The binder covered a patch of β-strands and adjoining loops on the cupin domain-containing protein annotated as sugar 3,4-ketoisomerase QdtA, from Flavobacteriaceae. The patch combined nonpolar side chains with several charged and polar ones.

Target sequence: MWENSNPKLIKGGIHQDHRGSISFVNDFSLGRIKRFYTLSHPNTSIVRAWQGHKKQTRCFHVTKGVFFVACVKIDDWENPSKSLQAETFILDSKEPSVLFVPKGYANGIKALQNDSILLSFSETAFDDKIEDDEFRYDSNLWVDWKSIN

Starting nanobody (VHH): QVQLVESGGGLVQAGGSLRLSCAASGRTDSIKIMGWFRQAPGKEREIVGAIVSLVKTTYYADSVRGRVTISRDYAQNTVYLQMNSLKPEDTAVYYCAAATSYQSLRLLKPEDLDYWGQGTQVTVSS

Here is the predicted structure of the unmutated complex.
């Protein structure tokens, strides 16, 4: 999966019993993951876009609520085309999954339910960050976020 | 269970337009993705396009991009396929289909769909 050139939705599942539930994504290997962080969006109006990594991958998993995630393959890191097409995904905590985002992509996210929580996984330890690999672009470039829910 | 019923197929001349409808009934709140597929004689069933129910984002196959539009009426649980600039190559049985789990629309295959309609014939004459 780590050599994929396109975003990949890795499907998992849930086991439910009288004690609660266990959500799992067994096809997602943690062997290359060195850190993670959580982020939460209290409401559905918040947009985080666009964050790109030329040399790094990202993986996303939603533990509460629902996120819309858009991924764009960047053609020119200094001046990307405004006409690039986004590939879009729904990450719903009731359908556990991990979205693998390859290097060379920018992503944007928006919660579709209040109080949604997303995990972000990185192959790079915090103190070993790859220099000059954080690219940011105007949120309005490739997705009309107002039309999303 | 979910039931899907297509309508709006028929005979049309090349360059013409048709609007197909797919009415969904039953447990329609379980539907995450609605799609249109088509099957020409002697060929495999192929995607035409799909829409995610929750956020109305769409995907269209390259062979029809720019000529078709998928829209949804949530109040009537109906999905439409507007087809314009029709070509003889568009002649096929068109199927409505639904999935109850989220999928990548770009990679959507017939085996990812949980429910299928009976199909409606579209014939484009030259």
């Amino acid at each position: 999966m780590w050599e994929n050139s396109n975003p990949k939705l890795i499907k998992g599942g849930i086991h439910q019993d009288h004690r609660g539930s266990i959500s799992f994504v067994n096809d997602f290997s943690l062997g290359r993951i060195k850190r993670f962080y959580t982020l939460s969006h209290p409401n559905t109006s918040i947009v985080r876009a666009w964050q790109g990594h030329k040399k790094q991958t990202r993986c996303f998993h939603v533990t509460k609520g629902v996120f819309f995630v858009a991924c764009v393959k960047i053609d020119d890191w200094e001046n990307p085309s405004k006409s690039l097409q986004a590939e879009t995904f729904i990450l719903d905590s009731k359908e556990p999954s991990v979205l693998f985002v390859p290097k060379g992509y920018a992503n944007g996210i928006k919660a579709l339910q209040n109080d949604s929580i997303l995990l972000s996984f990185s192959e790079t330890a915090f103190d070993d960050k790859i220099e000059d690999d954080e690219f940011r672009y105007d949120s309005n470039l490739w997705v009309d976020w107002k039309s999303i829910n | 269970q979910v039931q899907l019923v297509e309508s709006g197929g028929g005979l049309v001349q090349a360059g013409g337009s048709l609007r197909l409808s797919c009415a969904a009934s039953g447990r329609t709140d379980s539907i995450k993705i609605m799609g249109w597929f088509r099957q020409a004689p002697g060929k495999e069933r192929e995607i035409v396009g799909a829409i995610v129910s929750l956020v109305k984002t769409t995907y269209y196959a390259d062979s029809v991009r720019g000529r078709v539009t998928i829209s949804r009426d949530y109040a009537q649980n109906t999905v439409y396929l507007q087809m314009n600039s029709l070509k003889p190559e568009d002649t096929a049985v068109y199927y409505c289909a639904a999935a109850t789990s989220y999928q990548s629309l770009r990679l959507l295959k017939p085996e990812d769909l949980d429910y299928w309609g009976q199909g409606t014939q579209v014939t484009v004459s030259s």

Residues are numbered sequentially along each chain, without an antibody numbering scheme. At the start, the binder's CDR2 residues L54, V55 and T57 rested on a hydrophobic cluster of target residues: F68, I90, L112 and I148. In its CDR3, Y102 lay against target I90, D92 and E95, while S104 and R106 met target E87.

All structures and outcomes here were computed, and none was checked by experiment. Each step mutated the best binder so far, called the reference.

## Step 1: L107R

The predicted outcome of L107R for engagement of the target was an improvement. The CDR3 leucine had made no lasting contact, whereas arginine formed a salt bridge with target E87 and hydrogen-bonded to target N6, replacing binder R106 against that residue. Binder S104 also gained contact with target F89. A long, positive side chain apparently suited this acidic, polar edge, and the variant became the reference.

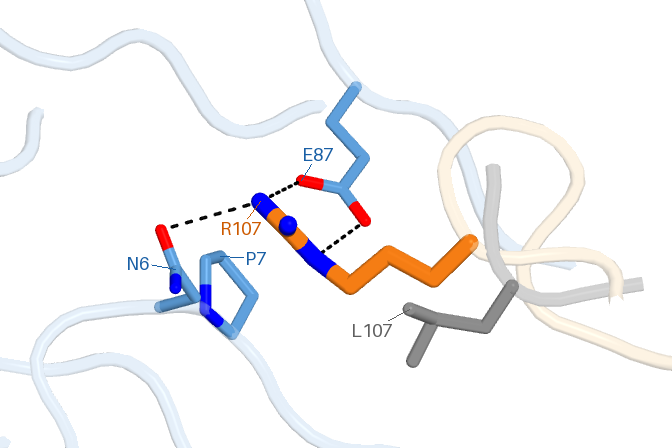
L107R near target N6, P7 and E87, with the old side chain in gray, the new one in orange and target residues in blue. In every panel, a dashed line is a polar contact in that particular model; the text follows the consensus of the predictions, so the two can differ.

## Step 2: Q103Y

Engineered into the reference, Q103Y tightened modelled binding. This CDR3 position traded a hydrogen bond to target K11 for packing against it, an arrangement that suits an aromatic ring and lysine's hydrocarbon stem. Nearby, binder S101 switched its hydrogen bond from target K11 to E95, and binder R106 gained one to the backbone of target Q85, so small rearrangements may have contributed. Y103 was retained.

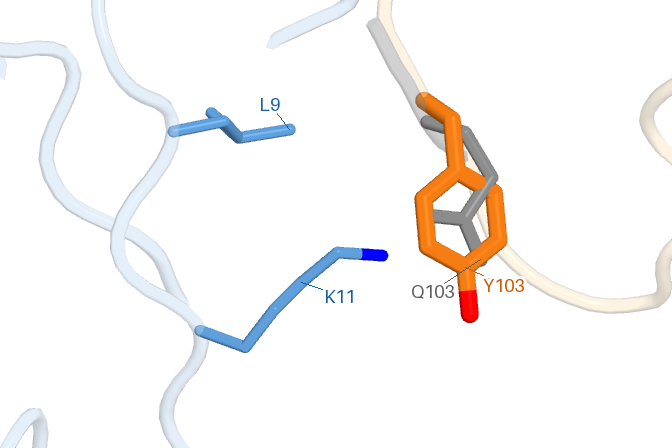
Q103Y beside target L9 and K11.

## Step 3: V55K

The binder was altered by V55K, and its predicted grip was greatly loosened. Valine had nestled among target F68, I90, L112 and I148, but the lysine variant could not be placed reliably. Burying a charge among nonpolar groups was probably costly, and the extra length may also have mattered. V55 stayed.

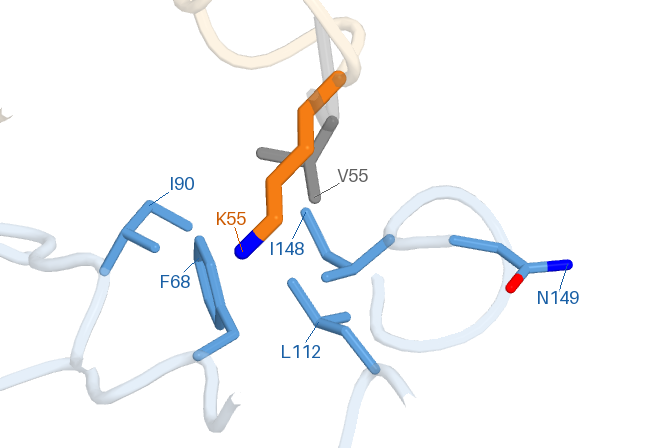
V55K laid onto the reference pose, with target F68, I90, L112 and I148.

## Step 4: S104N

According to the model, S104N likely diminished binding. Asparagine kept this CDR3 serine's hydrogen bond to target E87 and its contact with target F89, but lost the close packing against E87. The larger amide perhaps fitted less neatly, and serine was kept.

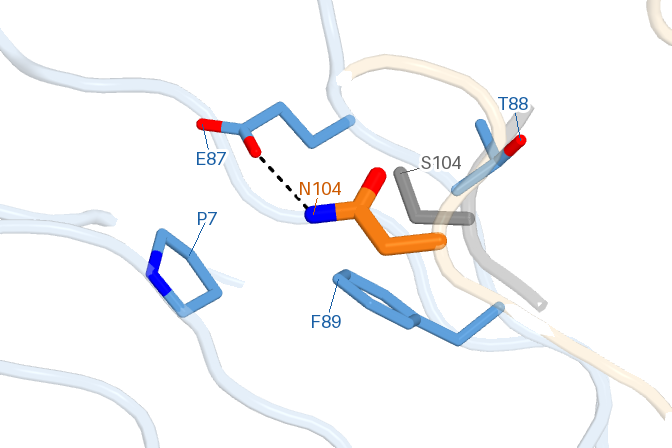
S104N among target P7, E87, T88 and F89.

## Step 5: Y103R

The Y103R variant was predicted to lose much of its affinity. Tyrosine had lain against target K11, and with arginine no dependable complex emerged. Replacing the ring with a positive charge beside a lysine plausibly introduced repulsion. The reference was unchanged.

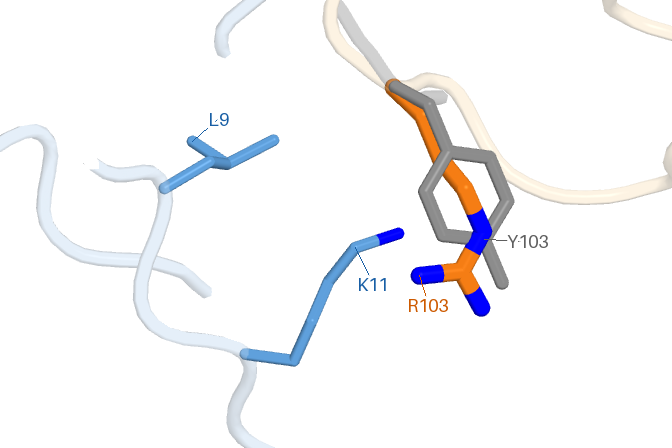
Y103R superimposed on the reference pose, near target L9 and K11.

## Step 6: V55Y

For engagement of the target, the computed outcome of V55Y was a large loss. Tyrosine still touched target I90 and L112 and reached N149, but gave up F68 and I148. Binder L54 also lost target L112, and binder R106 its salt bridge to target E87. The ring seemed too bulky for the valine's place, disturbing both loops, and was discarded.

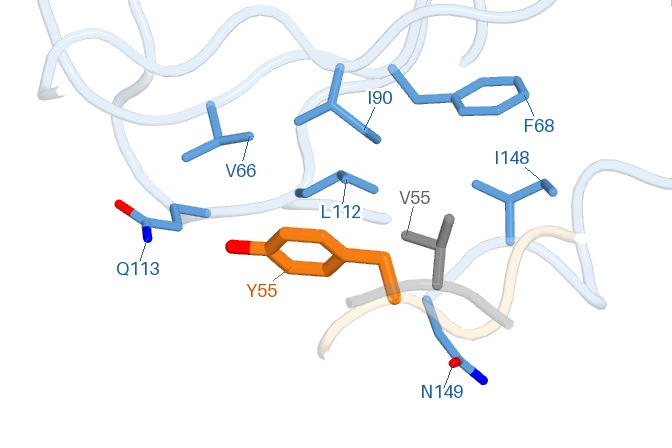
V55Y with target F68, I90, L112, I148 and N149.

## Step 7: V52H

Introduced into the reference, V52H weakened predicted binding. The CDR2 valine had only grazed target I90. Histidine lay against target I90 and T88 and hydrogen-bonded to the side chain and backbone of T88. Other contacts shifted both ways: binder Y102 gained a hydrogen bond to target D92, while binder V55 lost target I90. These changes did not clearly explain the decline, and histidine was not adopted.

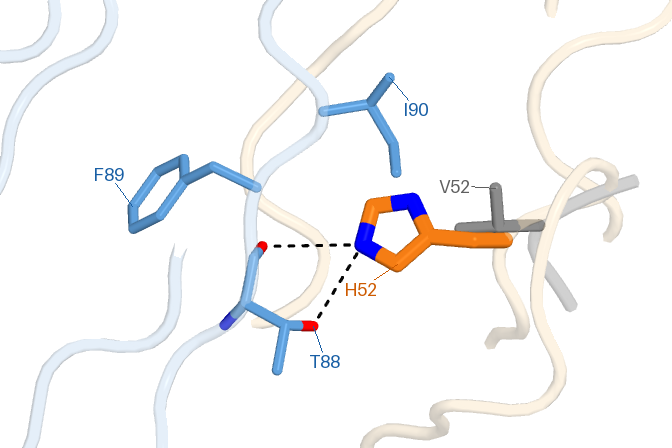
V52H facing target T88, F89 and I90.

## Step 8: R106H

With R106H in CDR3, the binder's modelled grip was loosened. Histidine remained against target E87 but lost arginine's salt bridge to it and the hydrogen bond to the backbone of target Q85. Shorter and mostly uncharged, it probably could not serve both partners. R106 remained.

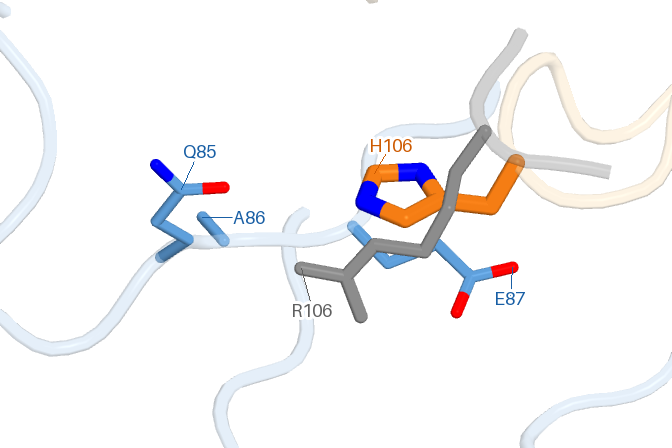
R106H alongside target Q85, A86 and E87.

## Step 9: V55L

The calculations suggested that V55L sharply diminished binding. Valine's contacts with the target's hydrophobic cluster gave way to an uncertain placement of the binder. Leucine is also nonpolar, but longer and branched farther from the backbone. Together with lysine and tyrosine, it pointed to a strict limit on size or shape, and valine was kept.

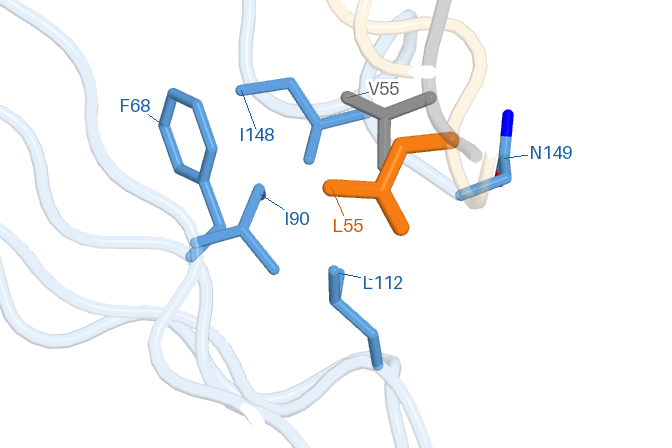
V55L with target F68, I90, L112 and I148.

## Step 10: V52W

The V52W variant was expected to gain affinity. Where valine had hardly reached target I90, tryptophan lay against both I90 and F89 and hydrogen-bonded to target T88. Binder T57 also gained contact with T88. Several other shifts matched those with histidine, including the bond from binder Y102 to target D92, so they could not alone explain the gain. The broader nonpolar ring, which reached target F89, was the likelier cause. This variant became the reference.

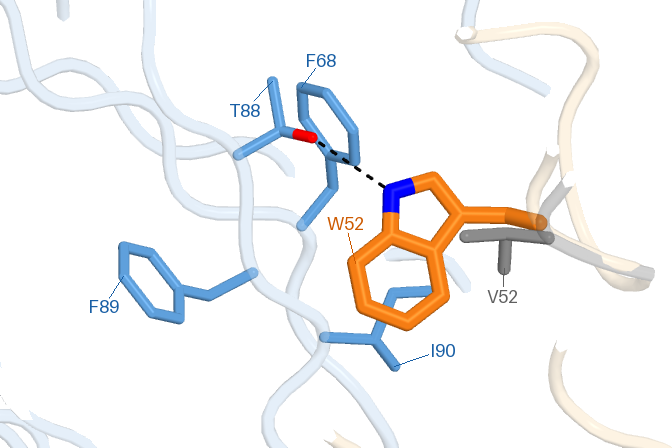
V52W beside target F68, T88, F89 and I90.

## Step 11: R107L

The predicted result of R107L was a severe loss of engagement. Restoring leucine removed the side chain that bonded to target N6 and E87, and no reliable binding arrangement was found. The starting design had docked with leucine here, so the reference may have come to depend on arginine, which stayed.

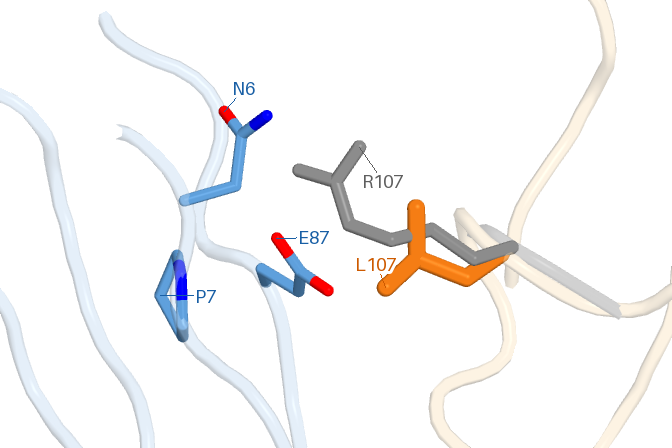
R107L laid onto the reference pose, with target N6, P7 and E87.

## Step 12: S104I

Built into the reference, S104I greatly weakened computed binding and left the binder's position uncertain. Serine had hydrogen-bonded to target E87 while touching target F89. Isoleucine could not offer that side-chain bond and probably crowded the site. It was rejected.

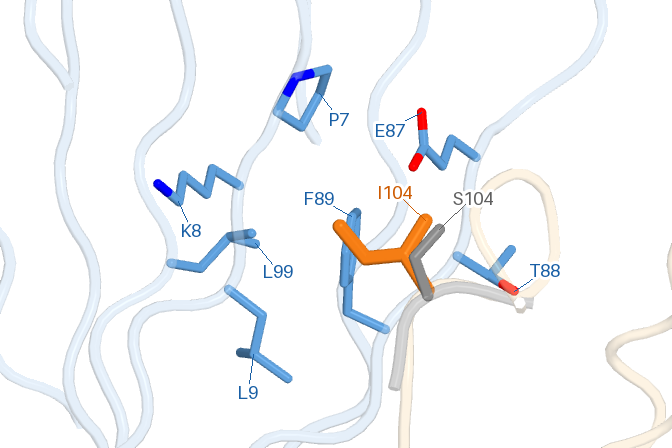
S104I superimposed on the reference pose, among target P7, L9, E87 and F89.

## Step 13: R107K

The binder was altered by R107K, and its predicted hold became far weaker, with no convincing docked structure. Lysine preserved the charge but lacked the broad guanidinium group with which arginine had engaged target N6 and E87 together. Reach and hydrogen-bond geometry therefore seemed to matter as well as charge. R107 was retained.

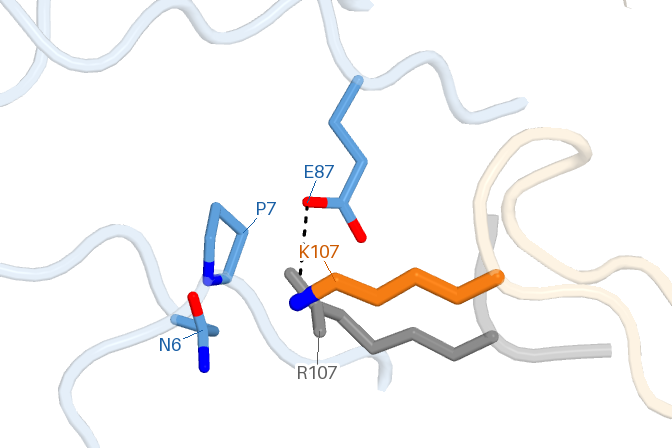
R107K near target N6, P7 and E87.

## Step 14: R106W

In the model, R106W likely reduced binding a great deal. In this reference, arginine lay against target E87 and hydrogen-bonded to the backbone of target Q85, while the tryptophan variant found no settled position. As with histidine, a rigid ring seemed a poor substitute for a long, flexible donor. Arginine stayed.

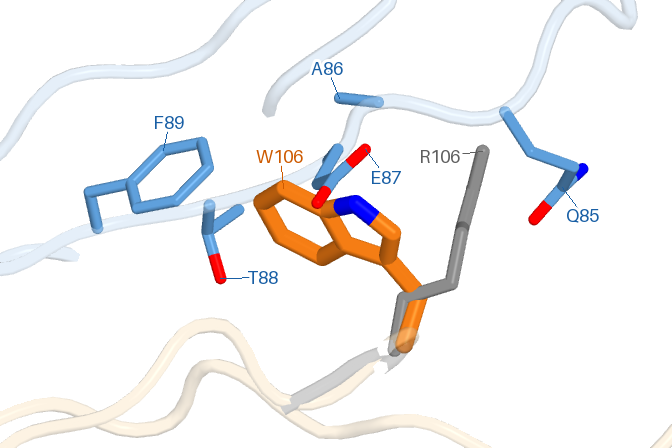
R106W laid onto the reference pose, beside target Q85, A86 and E87.

## Step 15: Y102E

The Y102E variant was predicted to suffer a large drop in affinity, and could not be docked with confidence. Tyrosine had rested on target I90, D92 and E95, hydrogen-bonded to D92, and made backbone hydrogen bonds with target K11 and E95. Glutamate removed the ring and probably repelled the two acidic residues. It was not carried forward.

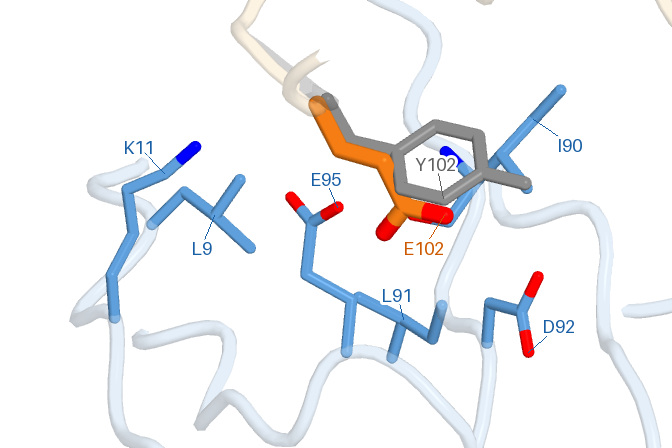
Y102E superimposed on the reference pose, with target K11, I90, D92 and E95.

## Step 16: Y102A

The modelled outcome of Y102A was a large loss. Alanine only brushed target L9, I90 and E95, and even the position's backbone hydrogen bonds disappeared. New contacts from binder Y59, Y60 and R65 around target S83 and Q85 did not compensate. Since alanine added no charge, the tyrosine side chain itself appeared to anchor the loop, and it was kept.

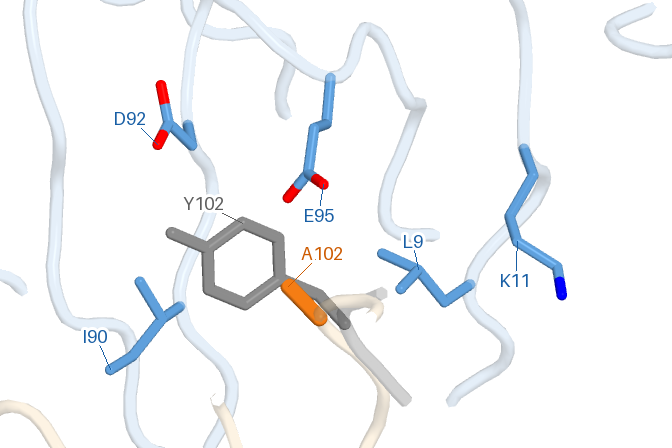
Y102A with target L9, K11, I90, D92 and E95.

## Step 17: S104E

Placed in the reference, S104E greatly loosened predicted binding, and no trustworthy complex was obtained. Serine's hydrogen bond to target E87 would have been replaced by two negative charges side by side. Because asparagine and isoleucine also fared worse, bulk probably added to the penalty. S104 remained.

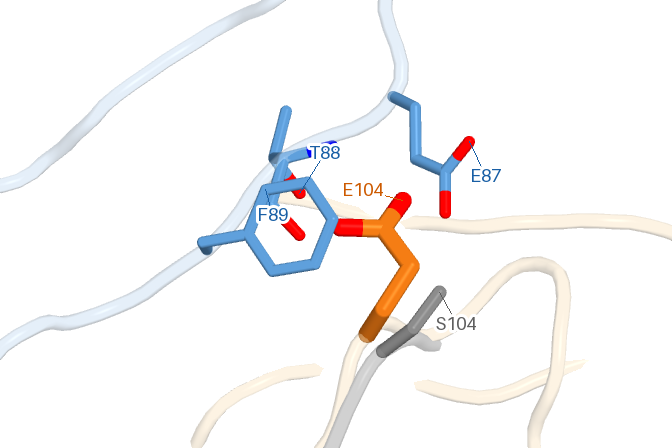
S104E laid onto the reference pose, near target E87, T88 and F89.

## The resulting design

The best design carried V52W+Q103Y+L107R. It was predicted to bind far better than the starting nanobody, through a confidently modelled interface.

Final sequence: QVQLVESGGGLVQAGGSLRLSCAASGRTDSIKIMGWFRQAPGKEREIVGAIWSLVKTTYYADSVRGRVTISRDYAQNTVYLQMNSLKPEDTAVYYCAAATSYYSLRRLKPEDLDYWGQGTQVTVSS

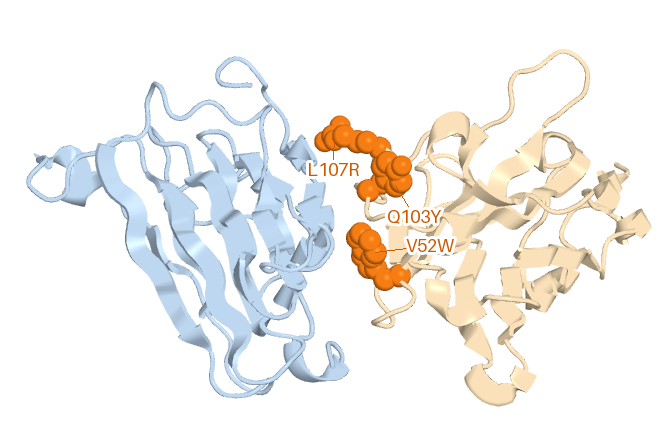
The whole final complex, with the target in pale blue, the binder in pale orange and the side chains that differ from the start as orange spheres.

## What the target wanted

On the target's hydrophobic face, the predictions favored a broad aromatic ring at binder position 52, covering target F89 and I90 and bonding to T88. Beside it they favored a compact valine at binder position 55, against target F68 and L112. Binder L54 and T57 completed this surface but were never varied.

In CDR3, they favored tyrosine at 102, spanning target I90, D92 and E95, and tyrosine at 103, against target K11. Around target E87, they favored a small hydrogen-bonding serine at binder position 104 and arginines at 106 and 107, reaching the target's Q85 backbone and N6 respectively.

They disfavored larger side chains at binder positions 55 and 104, histidine at 52, rings at 106, loss of the ring at 102, and charges placed beside like charges on the target. Even the conservative V55L and R107K fared much worse in the model, suggesting that shape mattered as much as chemical class.